# Nanobody mutations against an SRPBCC family protein

The target is an SRPBCC family protein from Actinomycetes.

Target sequence: MQTTLQKTGPAPADLVWERYMNPLLWTSWSPQIRGVDASDDRLRDGTTGTVHGPLAVEVTFEVLVVDEPARTWLWRAWVGPESLGLTLEHGVQDAVRGSGQRGTRTWLTVSGLAPLVLGYSPVAYLALGRLVS

Starting nanobody, numbered sequentially along the chain: QVKLQQSGGGLVQPGGSLRLSCAASESISNDYVNGWYRQAPGNQRELVATITNFGRTNYADSVKGRFTISRDNAKNTVYLQMNNLEPGDTAVYYCNLEIYDIYGPPKDYWGQGTQVTVSS

A model of the two together, with the target as the first chain:
Amino acid sequence: MQTTLQKTGPAPADLVWERYMNPLLWTSWSPQIRGVDASDDRLRDGTTGTVHGPLAVEVTFEVLVVDEPARTWLWRAWVGPESLGLTLEHGVQDAVRGSGQRGTRTWLTVSGLAPLVLGYSPVAYLALGRLVS
Amino acid sequence: QVKLQQSGGGLVQPGGSLRLSCAASESISNDYVNGWYRQAPGNQRELVATITNFGRTNYADSVKGRFTISRDNAKNTVYLQMNNLEPGDTAVYYCNLEIYDIYGPPKDYWGQGTQVTVSS
């Protein structure tokens, strides 16, 4: 199953991109994340780590691609077998606001088993709103 | 269609205070930015302060520490508390509500404008 979520908000694109790229900032916009241990301070191809969730849940992840000029990145996250995980691709784009101010559009394409995608999507949607706020 | 009704404003001496209010005609379920812009004669409209549905605030440098934006979600009303007013704050103040939709550009709604005059 694959679905794409998107949000637009007032935060500048440079800030939104930093919120993605710096794992220490993930707790500031993703409500299910209690902490992150990552192999790199800034995400890059091959960065690995662990996301600490509620109820002591630990999610293992691997960053596959980071494209800094395009502001896109692709990663995988799983609990238990990697084959049962989610594949996630994100992007960040400038957005024009009607007030004359600049903001950001972000998107997330989630791929994986239908129960995992459907269960994750509402949480991800809220998090994307916080990300661009 | 959302309608914004502004209240407050008027004439005040330098150093005085005013509170502006802006009520939306309905509650907002989408992500939004609610805030205030101002325009003095001969100038472009400029940002004063904004607040998001997540409570994040932003202020123009010229008003930081003097103005405070807040929102009462139950009343669908945004407020601008303006303290230590200066003649340079004289302008028409406009309420703005910008609502974000997943499938299109943000949609903006504007209030009718409220004159604020700071004069001795």

All structures and binding outcomes here are computed predictions, not measurements.

## Contacts from the three binding loops

Q: The binder's Ile102, in CDR3, packs on the target's helical Tyr125. Is the I102Q variant a predicted gain, loss or neutral change for binding?

A: A gain, so it becomes the reference, the design that new variants build on and are compared with. Gln102 still packs on Tyr125 but also hydrogen-bonds to it, while its backbone bonds to the target's Gln6. An amide probably suits the tyrosine's polar hydroxyl.

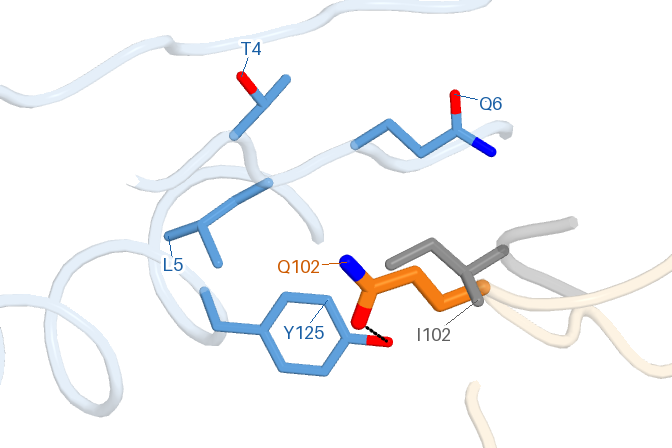
I102Q near the target's Gln6 and Tyr125, with the old side chain gray, the new one orange and target residues blue. The close-ups each come from a single predicted structure, whose polar contacts are dashed; a bond that most other predictions lack is treated as absent in the text.

Q: Val33, in the binder's CDR1, rests on the target's Pro10. How does V33L look for binding?

A: Very poor: predicted binding deteriorates sharply. No reliable pose emerges, perhaps because leucine is too long for this spot.

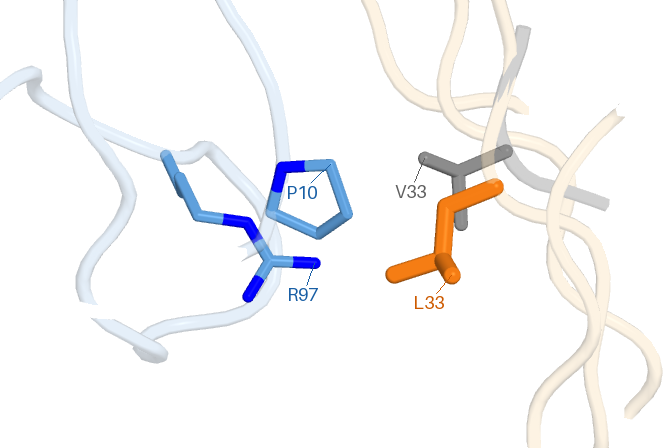
V33L beside the target's Pro10 and Arg97.

Q: The binder's Thr52, in CDR2, packs against and hydrogen-bonds to the target's last residue, Ser133. Would you expect T52K to loosen the hold?

A: Yes, the predicted hold loosens greatly. The binder cannot be placed with confidence; a long, charged lysine may not fit where threonine makes a short-range bond.

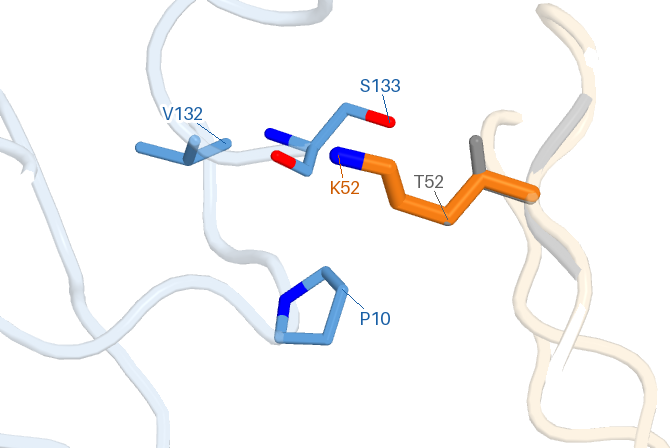
T52K overlaid on the reference pose, with the target's Pro10, Val132 and Ser133.

Q: The binder's Tyr100, in CDR3, lies on the target's Thr8 and Gly9 and hydrogen-bonds to its Arg97. Is Y100E a gain, a loss or neutral?

A: Neutral in the prediction, so tyrosine stays. Glu100 packs on the target's Lys7 instead, and the binder's Gln102 loses its backbone bond to Gln6. An acid near lysine may offset the lost contacts.

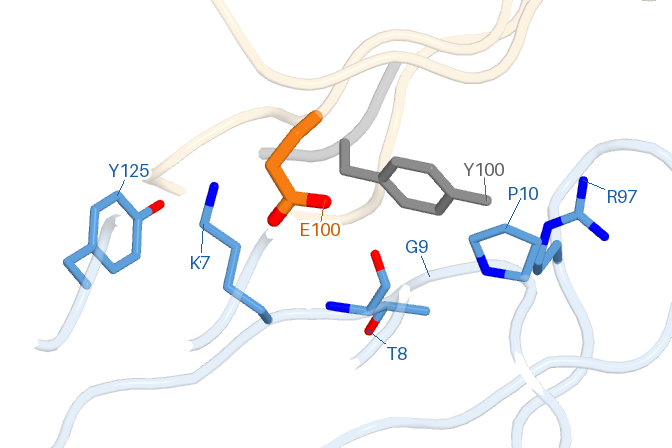
Y100E with the target's Lys7 through Pro10 and Arg97.

Q: The binder's Gln102 touches the target's Tyr125 and Gln6. How does Q102N look?

A: Unremarkable, with predicted binding about the same, and glutamine is kept. Asparagine makes the same contacts, suggesting that the amide matters more than its reach.

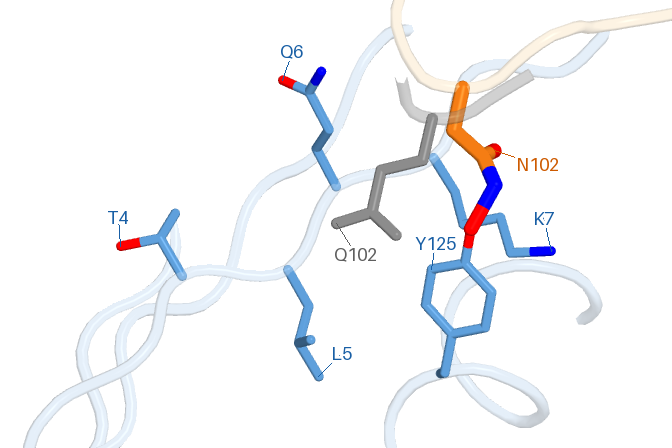
Q102N near the target's Gln6 and Tyr125.

Q: Would you expect T52H, replacing the binder threonine that bonds to the target's Ser133, to weaken its grip?

A: Yes, the modelled grip is far weaker. As with lysine, there is no dependable pose. Both are larger than threonine, which suggests limited room.

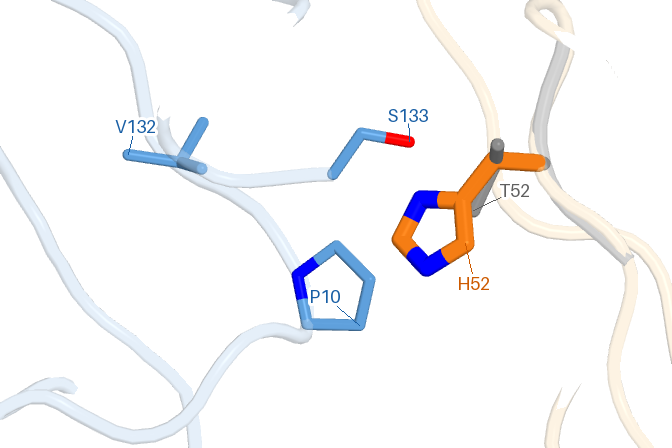
T52H overlaid on the reference pose, near the target's Pro10, Val132 and Ser133.

Q: The binder's Asn96, at the base of CDR3, only grazes the target's Ser99. Which label fits N96T: gain, loss or neutral?

A: A predicted loss. The pose becomes uncertain, which so faint a contact does not explain.

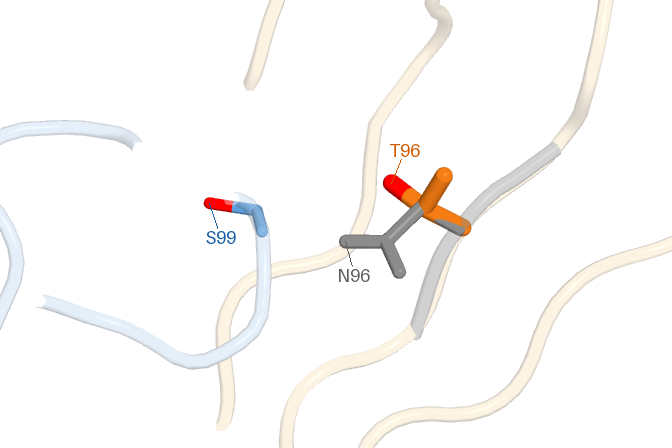
N96T overlaid on the reference pose, beside the target's Ser99.

## Charged residues in CDR2 and CDR1

Q: The binder's Arg56, in CDR2, hydrogen-bonds to the backbone of the target's Ser28, Arg130 and Ser133, though it sits near the like-charged Arg19. How does R56W look?

A: Very poor; computed binding falls steeply. No convincing pose is found. Tryptophan removes the repulsion but cannot donate several hydrogen bonds, which probably matter more.

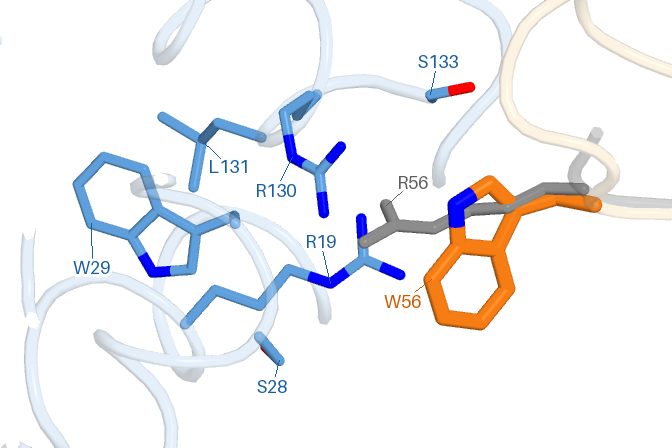
R56W among the target's Arg19, Ser28, Arg130 and Ser133.

Q: Asp31, in the binder's CDR1, forms a salt bridge with the target's Lys7. Would you expect D31H to loosen the hold?

A: Yes, it is predicted to loosen considerably. The binder's placement becomes unreliable, plausibly because histidine lacks aspartate's charge and compact shape.

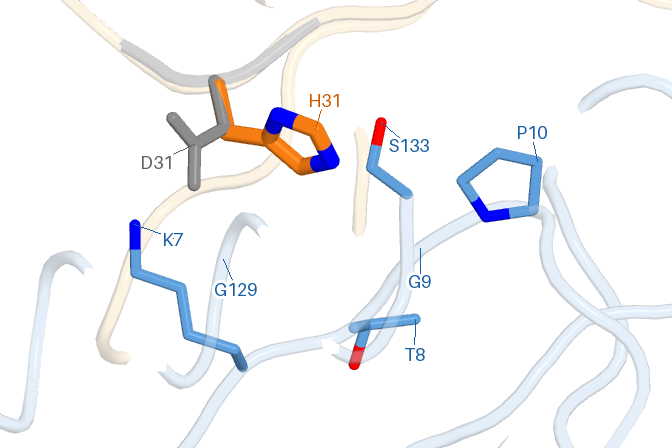
D31H overlaid on the reference pose, near the target's Lys7 through Pro10.

## CDR3 and the target's strands

Q: The binder's Pro105, in CDR3, has no consistent contact with the target. Is P105E a gain, a loss or neutral?

A: A large predicted gain, and this variant becomes the reference. Glu105 forms a salt bridge with the target's Arg105. The backbones of the binder's Gln102, Tyr103 and Gly104 gain hydrogen bonds to the target's Tyr125, Arg105 and Thr8 respectively, while the Gln102 bond to Gln6 goes. The charge pair and release from proline's rigidity may both help the loop settle.

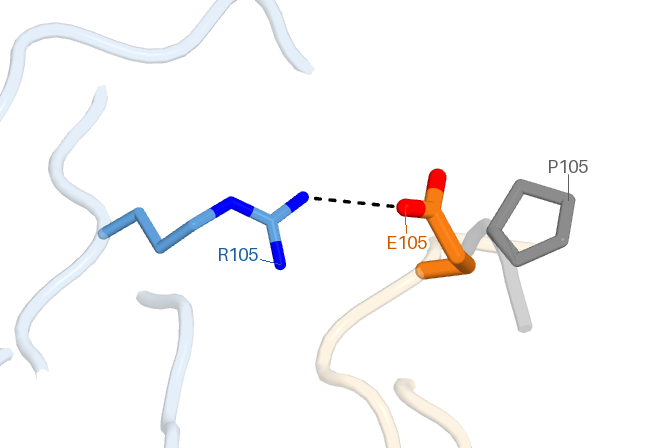
P105E beside the target's Arg105.

Q: The binder's Asp101, in CDR3, merely brushes the target's Tyr125. How does D101Y look?

A: Very poor, with much weaker predicted binding. Tyr101 finds no lasting contact. The binder's Gln102 loses its backbone bond to Tyr125, and its framework residues Tyr37 and Leu47 stop packing on the target's Gln101, so the effect seems indirect.

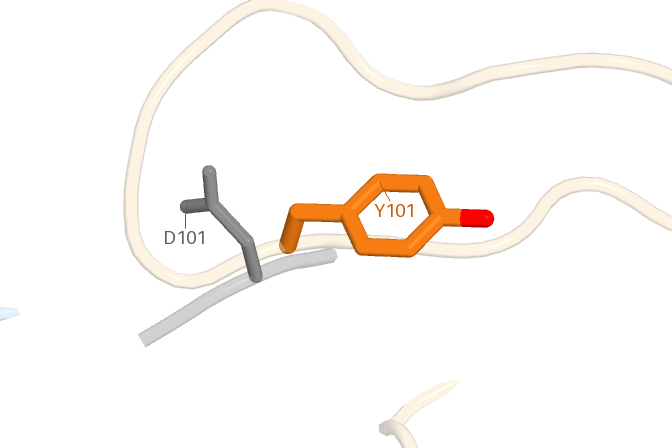
D101Y, with no target residue near enough to draw.

Q: Would you expect D101L, at that same lightly touching aspartate, to loosen the hold?

A: Yes, markedly, in the prediction. Leucine makes no stable contact either, and the backbone bonds from the binder's Gln102, Tyr103 and Gly104 disappear. Together, the two variants suggest that Asp101 helps shape CDR3.

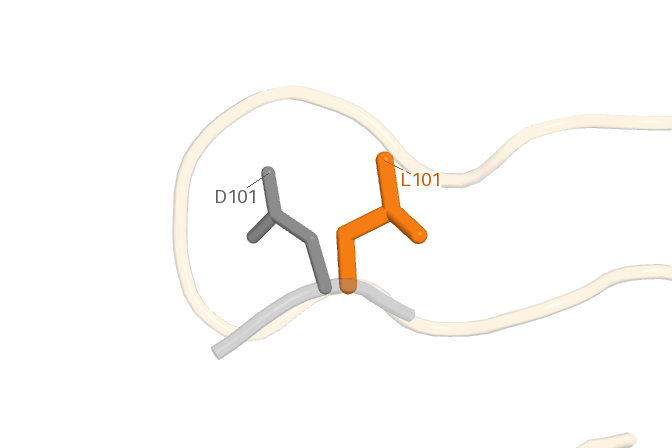
D101L, with no target residue close enough to show.

Q: The binder's Glu98, in CDR3, packs on and forms a salt bridge with the target's Arg97, and hydrogen-bonds to the backbone of the target's Gly98 and Ser99. Is E98N a gain, a loss or neutral?

A: A large predicted loss. No trustworthy pose remains. Shorter and uncharged, asparagine probably cannot sustain this network.

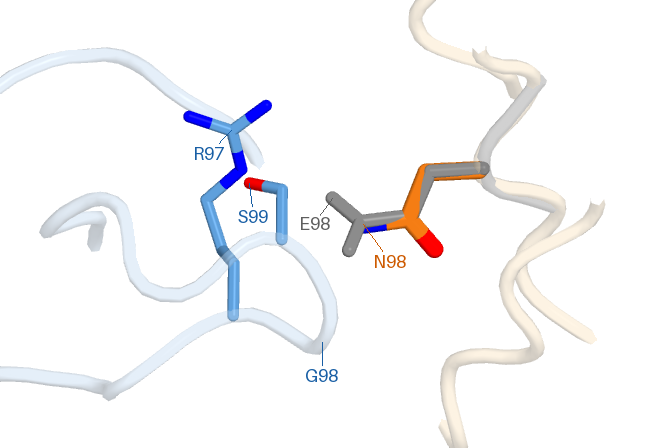
E98N overlaid on the reference pose, with the target's Arg97, Gly98 and Ser99.

## Side chains across CDR1, CDR3 and CDR2

Q: How does D31E look, given the salt bridge between the binder's Asp31 and the target's Lys7?

A: Very poor: modelled binding drops sharply. Glu31 keeps the bridge and packs on Lys7, yet the binder's Tyr103 loses its backbone bond to the target's Arg105. Charge alone seems insufficient; the extra length may shift the binder.

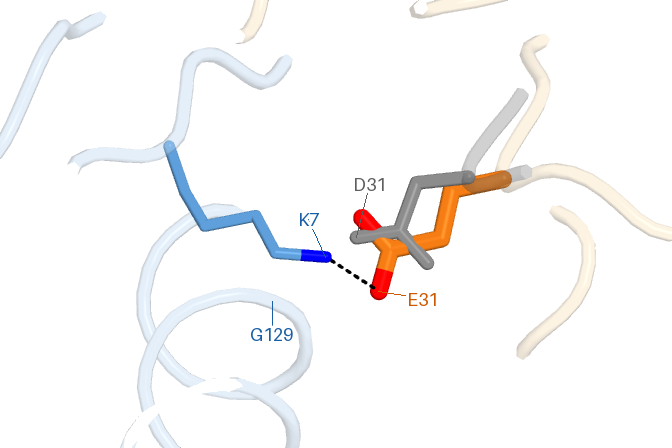
D31E with the target's Lys7 and Gly129.

Q: Would you expect Y100H to loosen the hold, replacing the binder tyrosine that contacts the target's Thr8, Gly9 and Arg97?

A: Yes, the predicted hold is much looser. His100 packs on Thr8 and bonds to its backbone, and the binder's Tyr103 gains a backbone bond to the target's Gln6. However, the binder's Glu98 loses its bond to the target's Ser99, and both links to the target's Arg105 vanish. Histidine may unsettle the loop arrangement that comes with Glu105, which the reference for Y100E lacks.

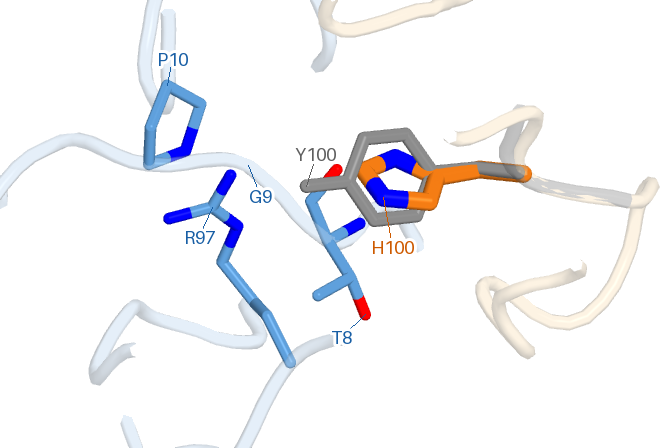
Y100H with the target's Thr8, Gly9, Pro10 and Arg97.

Q: E98Y replaces the binder glutamate that grips the target's Arg97, Gly98 and Ser99. Gain, loss or neutral?

A: A large computed loss. The binder adopts a different pose, with Tyr98 packing on the target's Gly9, Pro10 and Arg97 and bonding to its Thr8 backbone. As with asparagine, the missing negative charge is a likely cause.

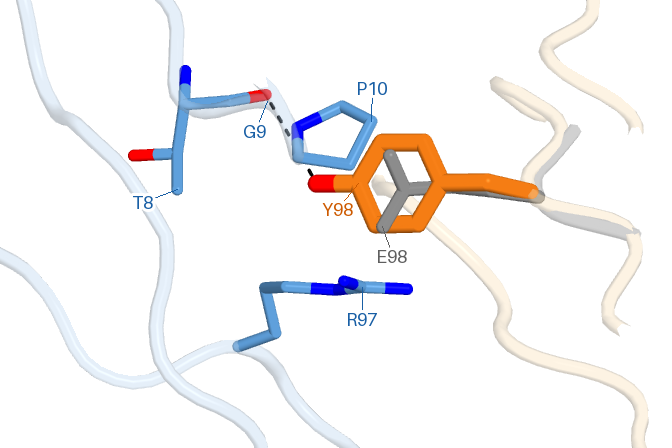
E98Y with the reference binder laid onto the new pose, near the target's Thr8, Gly9, Pro10 and Arg97.

Q: Phe54, in the binder's CDR2, lies against the target's helical Leu126, Gly129 and Arg130, and against Ser133. How does F54R look?

A: Very poor; predicted binding declines steeply. No pose is well supported. Arginine probably packs less well than a flat ring and brings positive charge near Arg130.

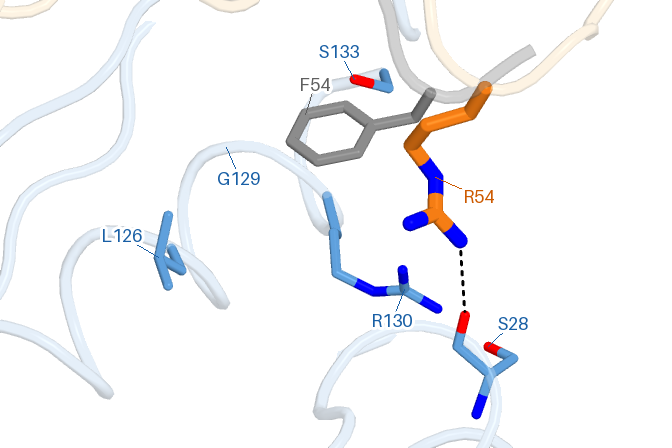
F54R with the target's Leu126, Gly129, Arg130 and Ser133.

## What the target wants from a binder

The best design carries I102Q and P105E. It is predicted to bind far better than the starting nanobody, with moderate confidence in its interface.

Final sequence: QVKLQQSGGGLVQPGGSLRLSCAASESISNDYVNGWYRQAPGNQRELVATITNFGRTNYADSVKGRFTISRDNAKNTVYLQMNNLEPGDTAVYYCNLEIYDQYGEPKDYWGQGTQVTVSS

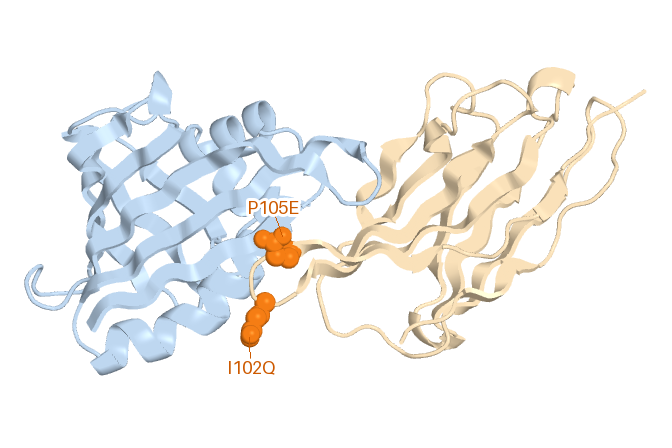
The final complex, with the target pale blue, the binder pale orange and the mutated side chains as orange spheres.

The predictions favor acidic binder residues facing three basic target residues: Asp31 for Lys7, Glu98 for Arg97 and Glu105 for Arg105. Length counts too, since glutamate does not substitute for Asp31.

Along the target's last helix and tail, they favor an amide at binder position 102 near Tyr125, the aromatic Phe54, the small Thr52, and Arg56 for backbone hydrogen bonds. The binder's compact Val33 suits the target's Pro10, and its Tyr100 suits Thr8 and Gly9, although glutamate is tolerated there before Glu105 is added. The framework's Tyr37 and Leu47 also pack on the target, but no variant tests them.

The predictions argue against enlarging binder positions 31, 33 or 52, removing the charge at 56 or 98, or placing arginine at 54 or histidine at 100. They also favor keeping the binder's Asn96 and Asp101, which hardly touch the target yet do not tolerate the replacements tried.